Side-chain swaps in a minibinder against octopus D-dopachrome decarboxylase

The target is D-dopachrome decarboxylase from octopus: MPICLLRTSLPRTGIPKAFEKHLSHKIAELLGKPIEKMSVIVHSDLAFCRAGSYDPAAFLEIRAIDVITASTTPKYTQVMVDYLSHNLSLPKERVYLQYVPLDKTHVGSGAP

The starting design is a 78-residue minibinder: DAFLNAPTVGLRYWLAFIPYRALILEAAEQGEGPDRLEREFERALGRAERQDPSERSRKYRRFYRKLFQGLAAEIRAN

Modelled complex:
Amino acid sequence: MPICLLRTSLPRTGIPKAFEKHLSHKIAELLGKPIEKMSVIVHSDLAFCRAGSYDPAAFLEIRAIDVITASTTPKYTQVMVDYLSHNLSLPKERVYLQYVPLDKTHVGSGAP
Amino acid sequence: DAFLNAPTVGLRYWLAFIPYRALILEAAEQGEGPDRLEREFERALGRAERQDPSERSRKYRRFYRKLFQGLAAEIRAN
């Protein structure tokens, strides 16, 4: 049950059409998780100050069970920074990742 | 005053870049190579340099030049 939140100061008009869907597929492939268990939310047009600057920036938070460890996240960051930098046309230093490991017993779904 | 409402340097370059990204991709779909739009983009960067030669602006010009060159290279490879 990965839950992913992209927060950015970019205007919505500059975010690729259906980016939530494309981002879902990218993260599912990255984590080795089934696409049907992905949730992706994109919050655009945010008041966002990073490193003392209001220049455009993006922050991606990835919440997932089992796959977030000290040995896995460096690679995830390398892949996702490149991906977001390219697709959002942002310098890599304006793209930030955060990982939240989830406990399976603390996650629930309405699906059978 | 107007200064507090002006777009930031990063936002100005991003807003300027997005139309060029759309144009070069659309031209490629029509079979046009990237050379004309690369020249137009370099002229736009030259104008931006004359308007703002600051180090921060130069870093954004370098980034968007490299990004546009990457798009052009992808088009040439197809």
């Amino acid at each position: 049950m990965p839950i992913c939140l992209l927060r950015t100061s970019l205007p919505r008009t500059g975010i690729p059409k259906a980016f939530e869907k494309h981002l879902s597929h990218k993260i599912a492939e990255l984590l080795g998780k089934p696409i049907e268990k992905m949730s992706v939310i994109v919050h655009s047009d945010l008041a966002f100050c990073r490193a003392g600057s209001y220049d455009p920036a993006a922050f991606l938070e990835i919440r997932a069970i089992d796959v977030i460890t000290a040995s896995t996240t460096p690679k995830y960051t390398q892949v996702m920074v490149d991906y977001l930098s390219h697709n959002l046309s942002l310098p890599k230093e304006r793209v930030y990742l955060q990982y939240v490991p989830l406990d399976k017993t603390h996650v629930g779904s309405g699906a059978p | 005053d107007a200064f507090l409402n002006a777009p930031t340097v990063g936002l100005r370059y991003w807003l300027a870049f997005i139309p060029y990204r759309a144009l070069i991709l659309e031209a490629a779909e029509q079979g046009e190579g990237p050379d004309r739009l690369e020249r137009e983009f370099e002229r736009a960067l030259g104008r931006a340099e004359r308007q703002d030669p600051s180090e921060r602006s130069r870093k954004y010009r370098r980034f968007y030049r490299k990004l546009f060159q990457g798009l052009a290279a992808e088009i040439r490879a197809n």

All structures and binding outcomes here are computed predictions, not measurements.

Q: Step 1 is T8H. The binder's T8, in a loop, rests against target Y54 and D55 and hydrogen-bonds to D55. Is the variant predicted to enhance binding?

A: No, predicted binding is about the same, so the starting design stays the running best. H8 still touches target Y54 but loses D55, which suggests that this particular hydrogen bond is dispensable.

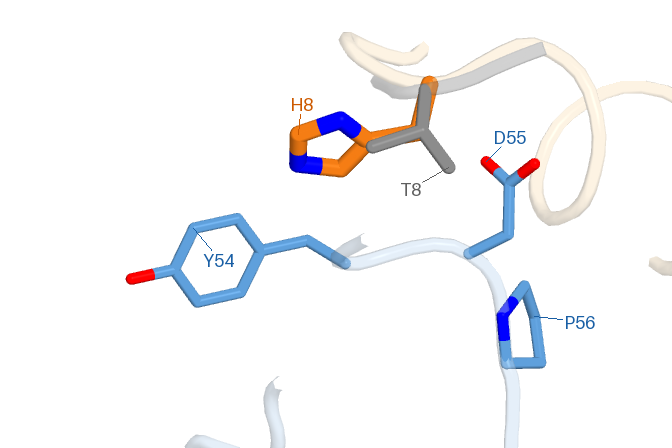
T8H beside target Y54, D55 and P56, with the old side chain gray, the new one orange and target residues blue. Only one of the repeated predictions is pictured each time, with dashes for its possible hydrogen bonds; some don't hold up in repeat predictions, and the text doesn't count them.

Q: Step 2 is L11V+E74F. The binder's L11, on helix 1, lies against target P56, while E74, on helix 3, has no lasting target contact. True or false: the pair strengthens modelled binding.

A: False; modelled binding gets weaker, and the pair is dropped. The variant cannot be placed reliably on the target. The shorter valine may fail to reach the proline, but either swap could be responsible.

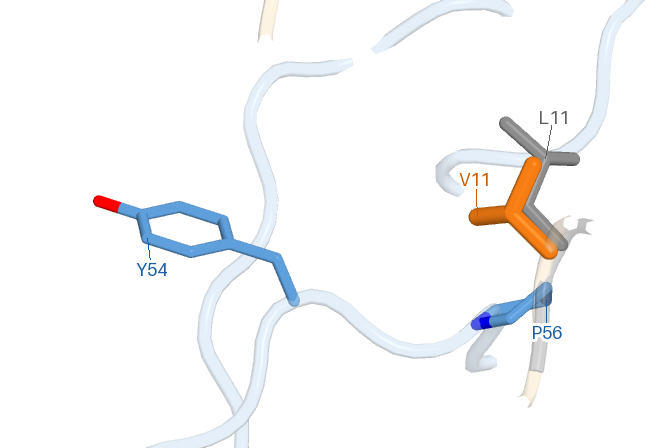
L11V with target Y54 and P56.

Q: Step 3 is F17H+R21L. On binder helix 1, F17 leans on target S89 and R21 grazes it. What do these swaps do to predicted affinity?

A: They reduce it and are not kept. No dependable model of the complex emerges, so contacts cannot explain the loss or assign it to one swap.

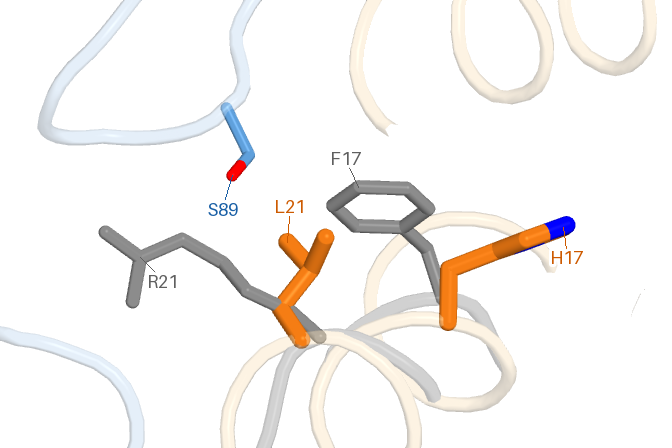
F17H and R21L near target S89.

Q: Step 4 is K59R+L67K, both on binder helix 3. K59 has no settled contact with the target, and L67 sits against target S89. Does this variant enhance computed binding?

A: No, computed binding is essentially unaltered, and the running best stands. R59 finds no regular partner, while K67 still meets target S89. The hydrocarbon stretch of lysine can probably stand in for leucine.

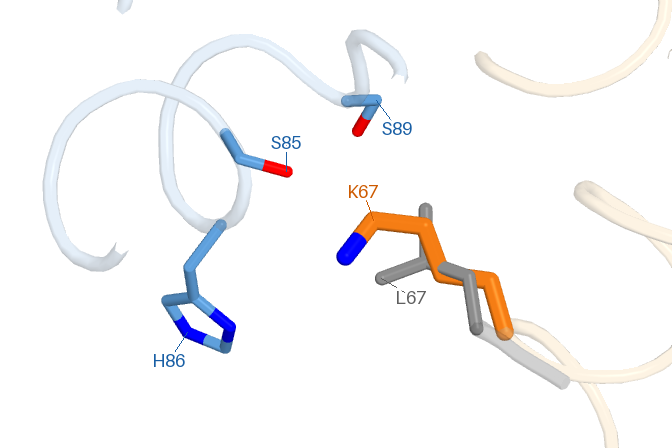
L67K with target S85, H86 and S89.

Q: Step 5 is I18Q+R56K. The binder's I18, on helix 1, brushes target S89. Its R56, on helix 3, hydrogen-bonds to target S53 and forms a salt bridge with D55. True or false: the pair strengthens predicted binding.

A: True, predicted binding improves greatly, and this becomes the running best. Q18 still only brushes target S89, and K56 keeps the salt bridge but loses the bond to S53. These contacts do not explain the gain. Polar glutamine may suit a spot beside serine better than isoleucine does, but neither swap can be credited alone.

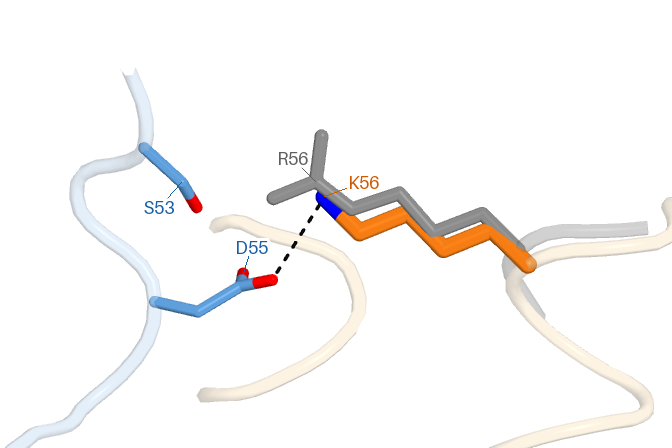
R56K beside target S53 and D55.

Q: Step 6 is Q18I+R21K. On binder helix 1, Q18 lightly touches target S89, and R21 skims target H86, N87 and S89. What happens to expected affinity?

A: It falls, so Q18 and R21 stay. The replacements make the same faint contacts. The loss fits a preference for glutamine over isoleucine at position 18, though R21K could also account for it.

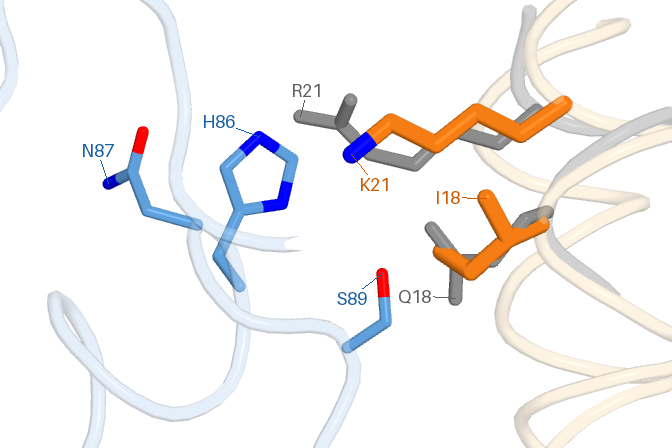
Q18I and R21K with target H86, N87 and S89.

Q: Step 7 is Q18Y+E74L. In the running best, the binder's Q18 just reaches target S89, and its E74 just reaches target H86. Does the variant enhance modelled binding?

A: No, it reduces modelled binding and is set aside. Y18 settles against target G14, L74 has no stable contact, W14 adds target P56, and R21 touches and hydrogen-bonds to target N87. However, the binder's F17 no longer packs against target S89, nor Y60 against D55. The bulky tyrosine may shift the binder, trading useful contacts for poorer ones.

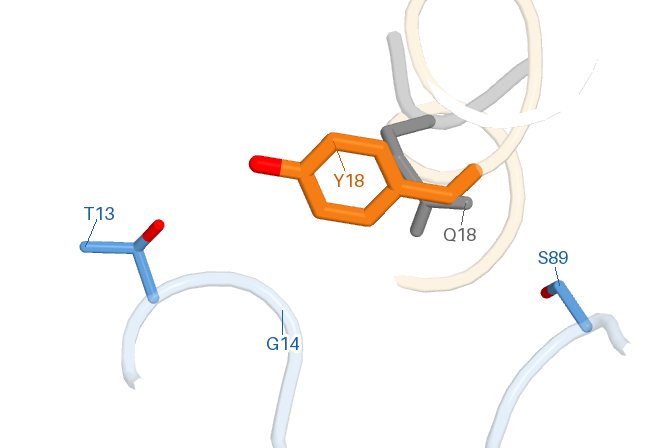
Q18Y with target T13, G14 and S89.

Q: Step 8 is A48L. The binder's A48 lies on helix 2, without any sustained target contact. True or false: the swap strengthens computed binding.

A: True, computed binding improves, and A48L joins I18Q+R56K in the running best. L48 does not engage the target either, so contacts offer no explanation. A larger hydrophobic side chain might steady the binder's own helices.

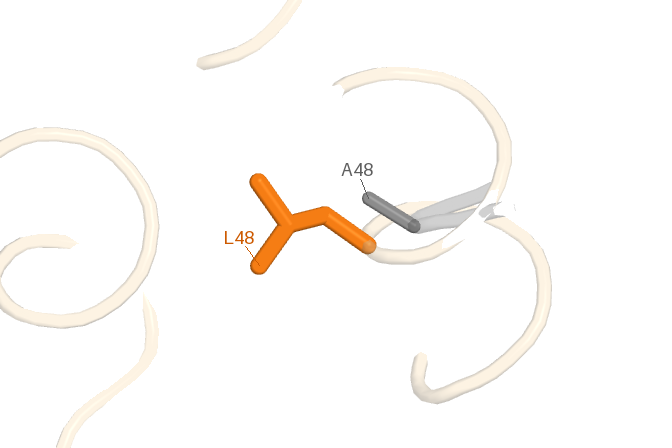
A48L, with the old binder laid onto the new pose and no target residue close enough to draw.

Q: Step 9 is W14V. The binder's W14, on helix 1, nestles among target L10, P11, G14 and S89 and hydrogen-bonds to the backbone of L88. Please excuse the basic question, but what does the swap do to predicted affinity?

A: It reduces it sharply, so W14 stays. V14 touches only target L10 and P56, and the hydrogen bond is gone. Valine has neither a broad ring nor a side-chain NH, and probably cannot span this patch.

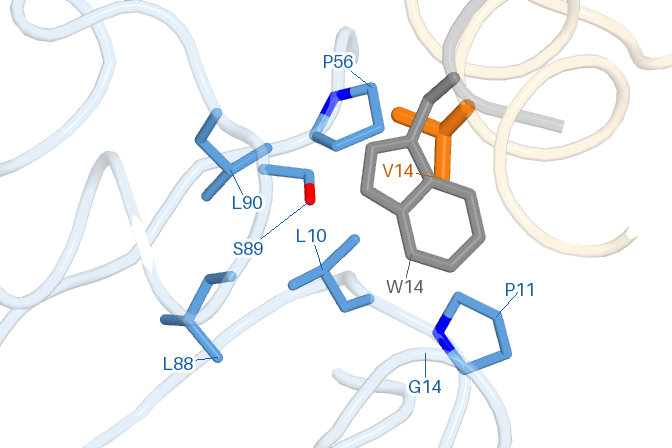
W14V among target L10, P11, G14, P56, L88, S89 and L90.

Q: Step 10 is T8N+Y64Q. The binder's T8 contacts target Y54 and D55, hydrogen-bonding to the latter. Its Y64, on helix 3, presses on target S89 and hydrogen-bonds to that residue's backbone. Is the variant expected to enhance binding?

A: No, expected binding is far weaker, and both swaps are discarded. The binder's placement becomes uncertain. Since position 8 tolerates histidine in step 1, suspicion falls on losing the ring and long reach of Y64, but that swap is not isolated.

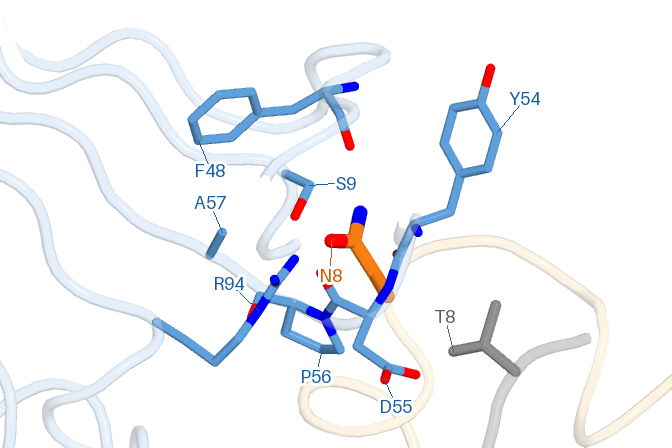
T8N, with the variant laid onto the earlier design's pose, near target residues including Y54, D55, P56 and R94.

Q: Step 11 is E49A. The binder's E49, on helix 2, has no regular partner on the target. True or false: the swap strengthens predicted binding.

A: False; predicted binding is essentially unchanged, and E49 stays. A49 is likewise outside the interface. Elsewhere, the binder's Y60 loses its hydrogen bond to target D55, hinting that this bond contributes little.

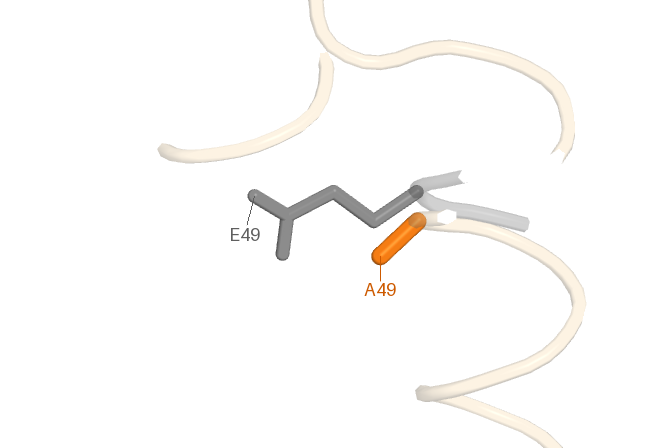
E49A, with no target residue near enough to show.

Q: Step 12 is W14Y+Y60N. The binder's W14 covers target L10, P11, G14 and S89 and bonds to the L88 backbone. Its Y60, on helix 3, lies against target D55 and P91 and hydrogen-bonds to D55. What does the pair do to modelled affinity?

A: It lowers it greatly and is not kept. Y14 retains target L10, G14 and S89 but loses P11, and its hydrogen bond moves to the G14 backbone. N60 scarcely reaches target P91. The binder's Q18 gains a hydrogen bond to target S89, while T8 stops packing against D55. Both swaps remove aromatic surface, a plausible cause, though their shares are unknown.

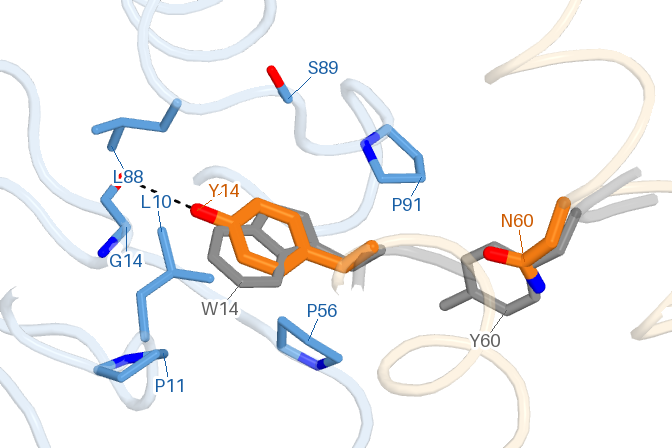
W14Y and Y60N with target residues including L10, P11, G14, L88, S89 and P91.

Q: Step 13 is I24A. The binder's I24, on helix 1, makes no consistent target contact. Does the variant enhance computed binding?

A: No, computed binding is about the same, and I24 is retained. A24 also stays clear of the target, so side-chain size here seems to matter little to the interface.

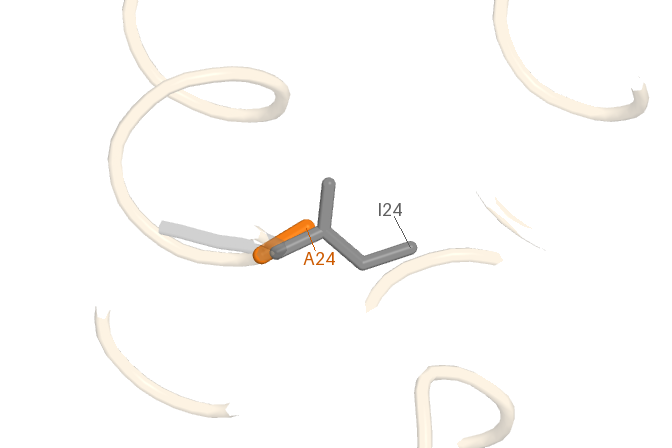
I24A, with no target residue within drawing range.

Q: Step 14 is L11D+F17Y. On binder helix 1, L11 rests on target P56 and F17 on target S89. True or false: the pair strengthens expected binding.

A: False; expected binding gets much weaker, and the running best holds. There is no trustworthy bound arrangement to inspect. Aspartate would put a negative charge against a nonpolar proline and near target D55, which could repel it, but F17Y may contribute too.

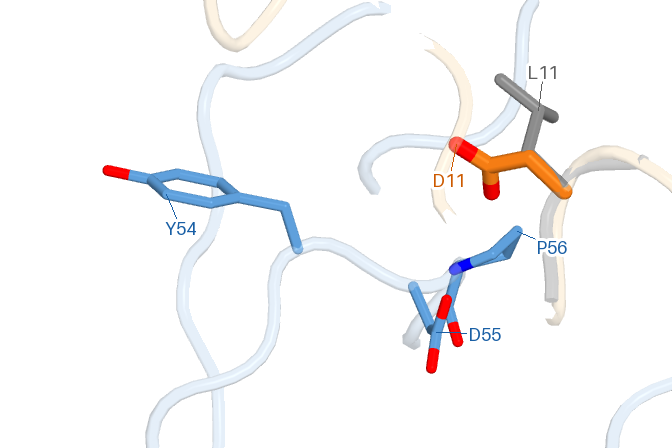
L11D, with the variant laid onto the earlier design's pose, beside target Y54, D55 and P56.

Q: Step 15 is G10K. The binder's G10, on helix 1, hydrogen-bonds through its backbone to target D55. What does the swap do to predicted affinity?

A: It reduces it steeply, so G10 stays. The prediction gives no reliable position for the binder. Although lysine could in principle pair with aspartate, a long side chain here probably blocks the backbone's close approach to target D55.

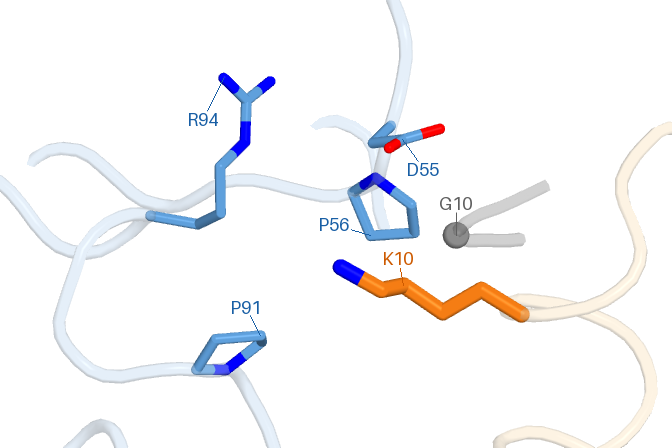
G10K with target D55, P56, P91 and R94.

Q: Step 16 is F17L. The ring of the binder's F17 lies against target S89. Does the variant enhance modelled binding?

A: No, it greatly reduces modelled binding and is dropped. L17 has no lasting target contact, although the binder's Q18 now packs against target S89 and R21 hydrogen-bonds to target N87. Hydrophobicity alone seems insufficient at position 17, where a ring's shape or reach may matter.

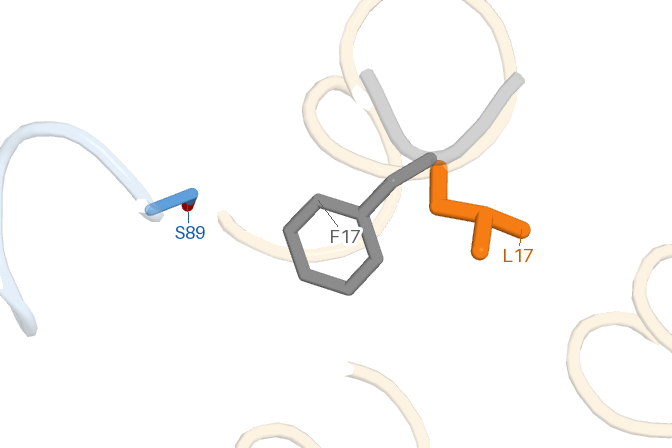
F17L beside target S89.

Q: Step 17 is F17H+L67M. The binder's F17 and L67 both meet target S89, from helices 1 and 3 respectively. True or false: the pair strengthens computed binding.

A: True, computed binding improves, and both swaps enter the running best. H17 grazes target S89, M67 sits against it, and the binder's Q18 gains a hydrogen bond to it. Histidine preserves a flat ring and flexible methionine may fit more easily, but their effects are not separated. F17H is also in the losing pair of step 3, so the accompanying swaps appear to matter.

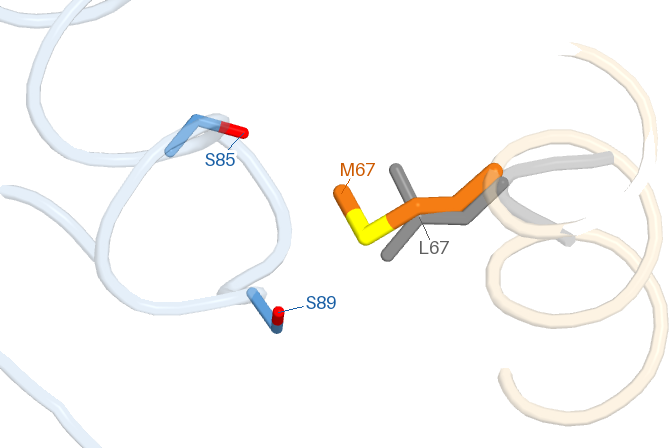
L67M with target S85 and S89.

Q: Step 18 is P19Y. The binder's P19, on helix 1, has no persistent contact with the target. What does the swap do to expected affinity?

A: It leaves it about the same, so P19 stays. Y19 finds no steady partner on the target either, which probably explains why the added ring brings nothing.

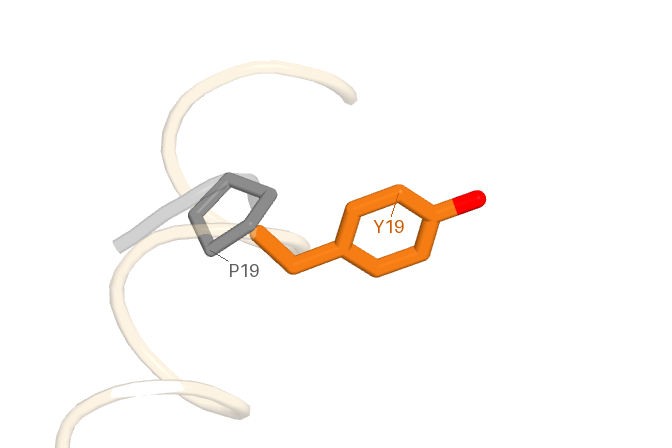
P19Y, with no target residue close enough to appear.

The overall best design carries I18Q+R56K, A48L and F17H+L67M, and is predicted to bind far better than the start, with a confidently modelled interface: DAFLNAPTVGLRYWLAHQPYRALILEAAEQGEGPDRLEREFERALGRLERQDPSEKSRKYRRFYRKMFQGLAAEIRAN

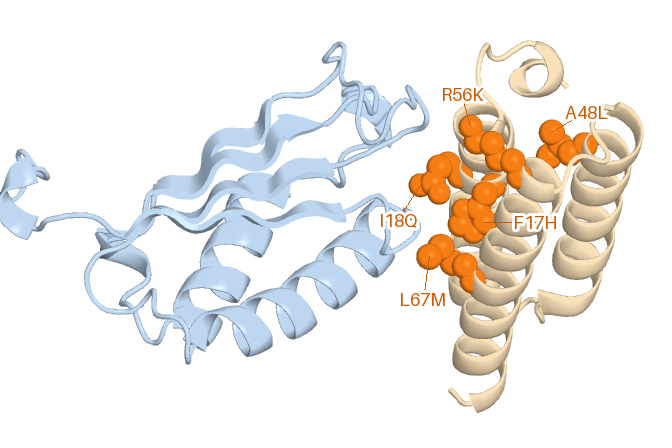
The whole final complex, with the target pale blue, the binder pale orange and side chains that differ from the start as orange spheres.

The predictions favor a binder that grips two target loop stretches, Y54 to P56 and S89 to P91. At the first, they favor glycine at binder position 10 for a backbone bond to target D55, a hydrophobic leucine at 11 against target P56, and a positive side chain at 56, lysine in the best design, paired with target D55. The binder's T8 also contacts this stretch, but histidine is tolerated there.

At the second, they favor tryptophan at binder position 14, bridging to target L10, P11 and G14 while bonding to the L88 backbone. The binder's aromatic Y60, F63 and Y64 cover this stretch, though F63 is untested and the others are changed only in pairs. Around target S89, the favored binder combination is a ring at 17, a polar glutamine at 18 and a long aliphatic side chain at 67. Away from the interface, leucine is preferred to alanine at binder position 48.

The predictions argue against a bulky residue at binder position 10, a smaller one at 14 and leucine at 17. Less certainly, since the evidence comes from paired swaps, they also disfavor a short or acidic residue at 11, isoleucine or tyrosine at 18, and amide side chains in place of the tyrosines at 60 and 64.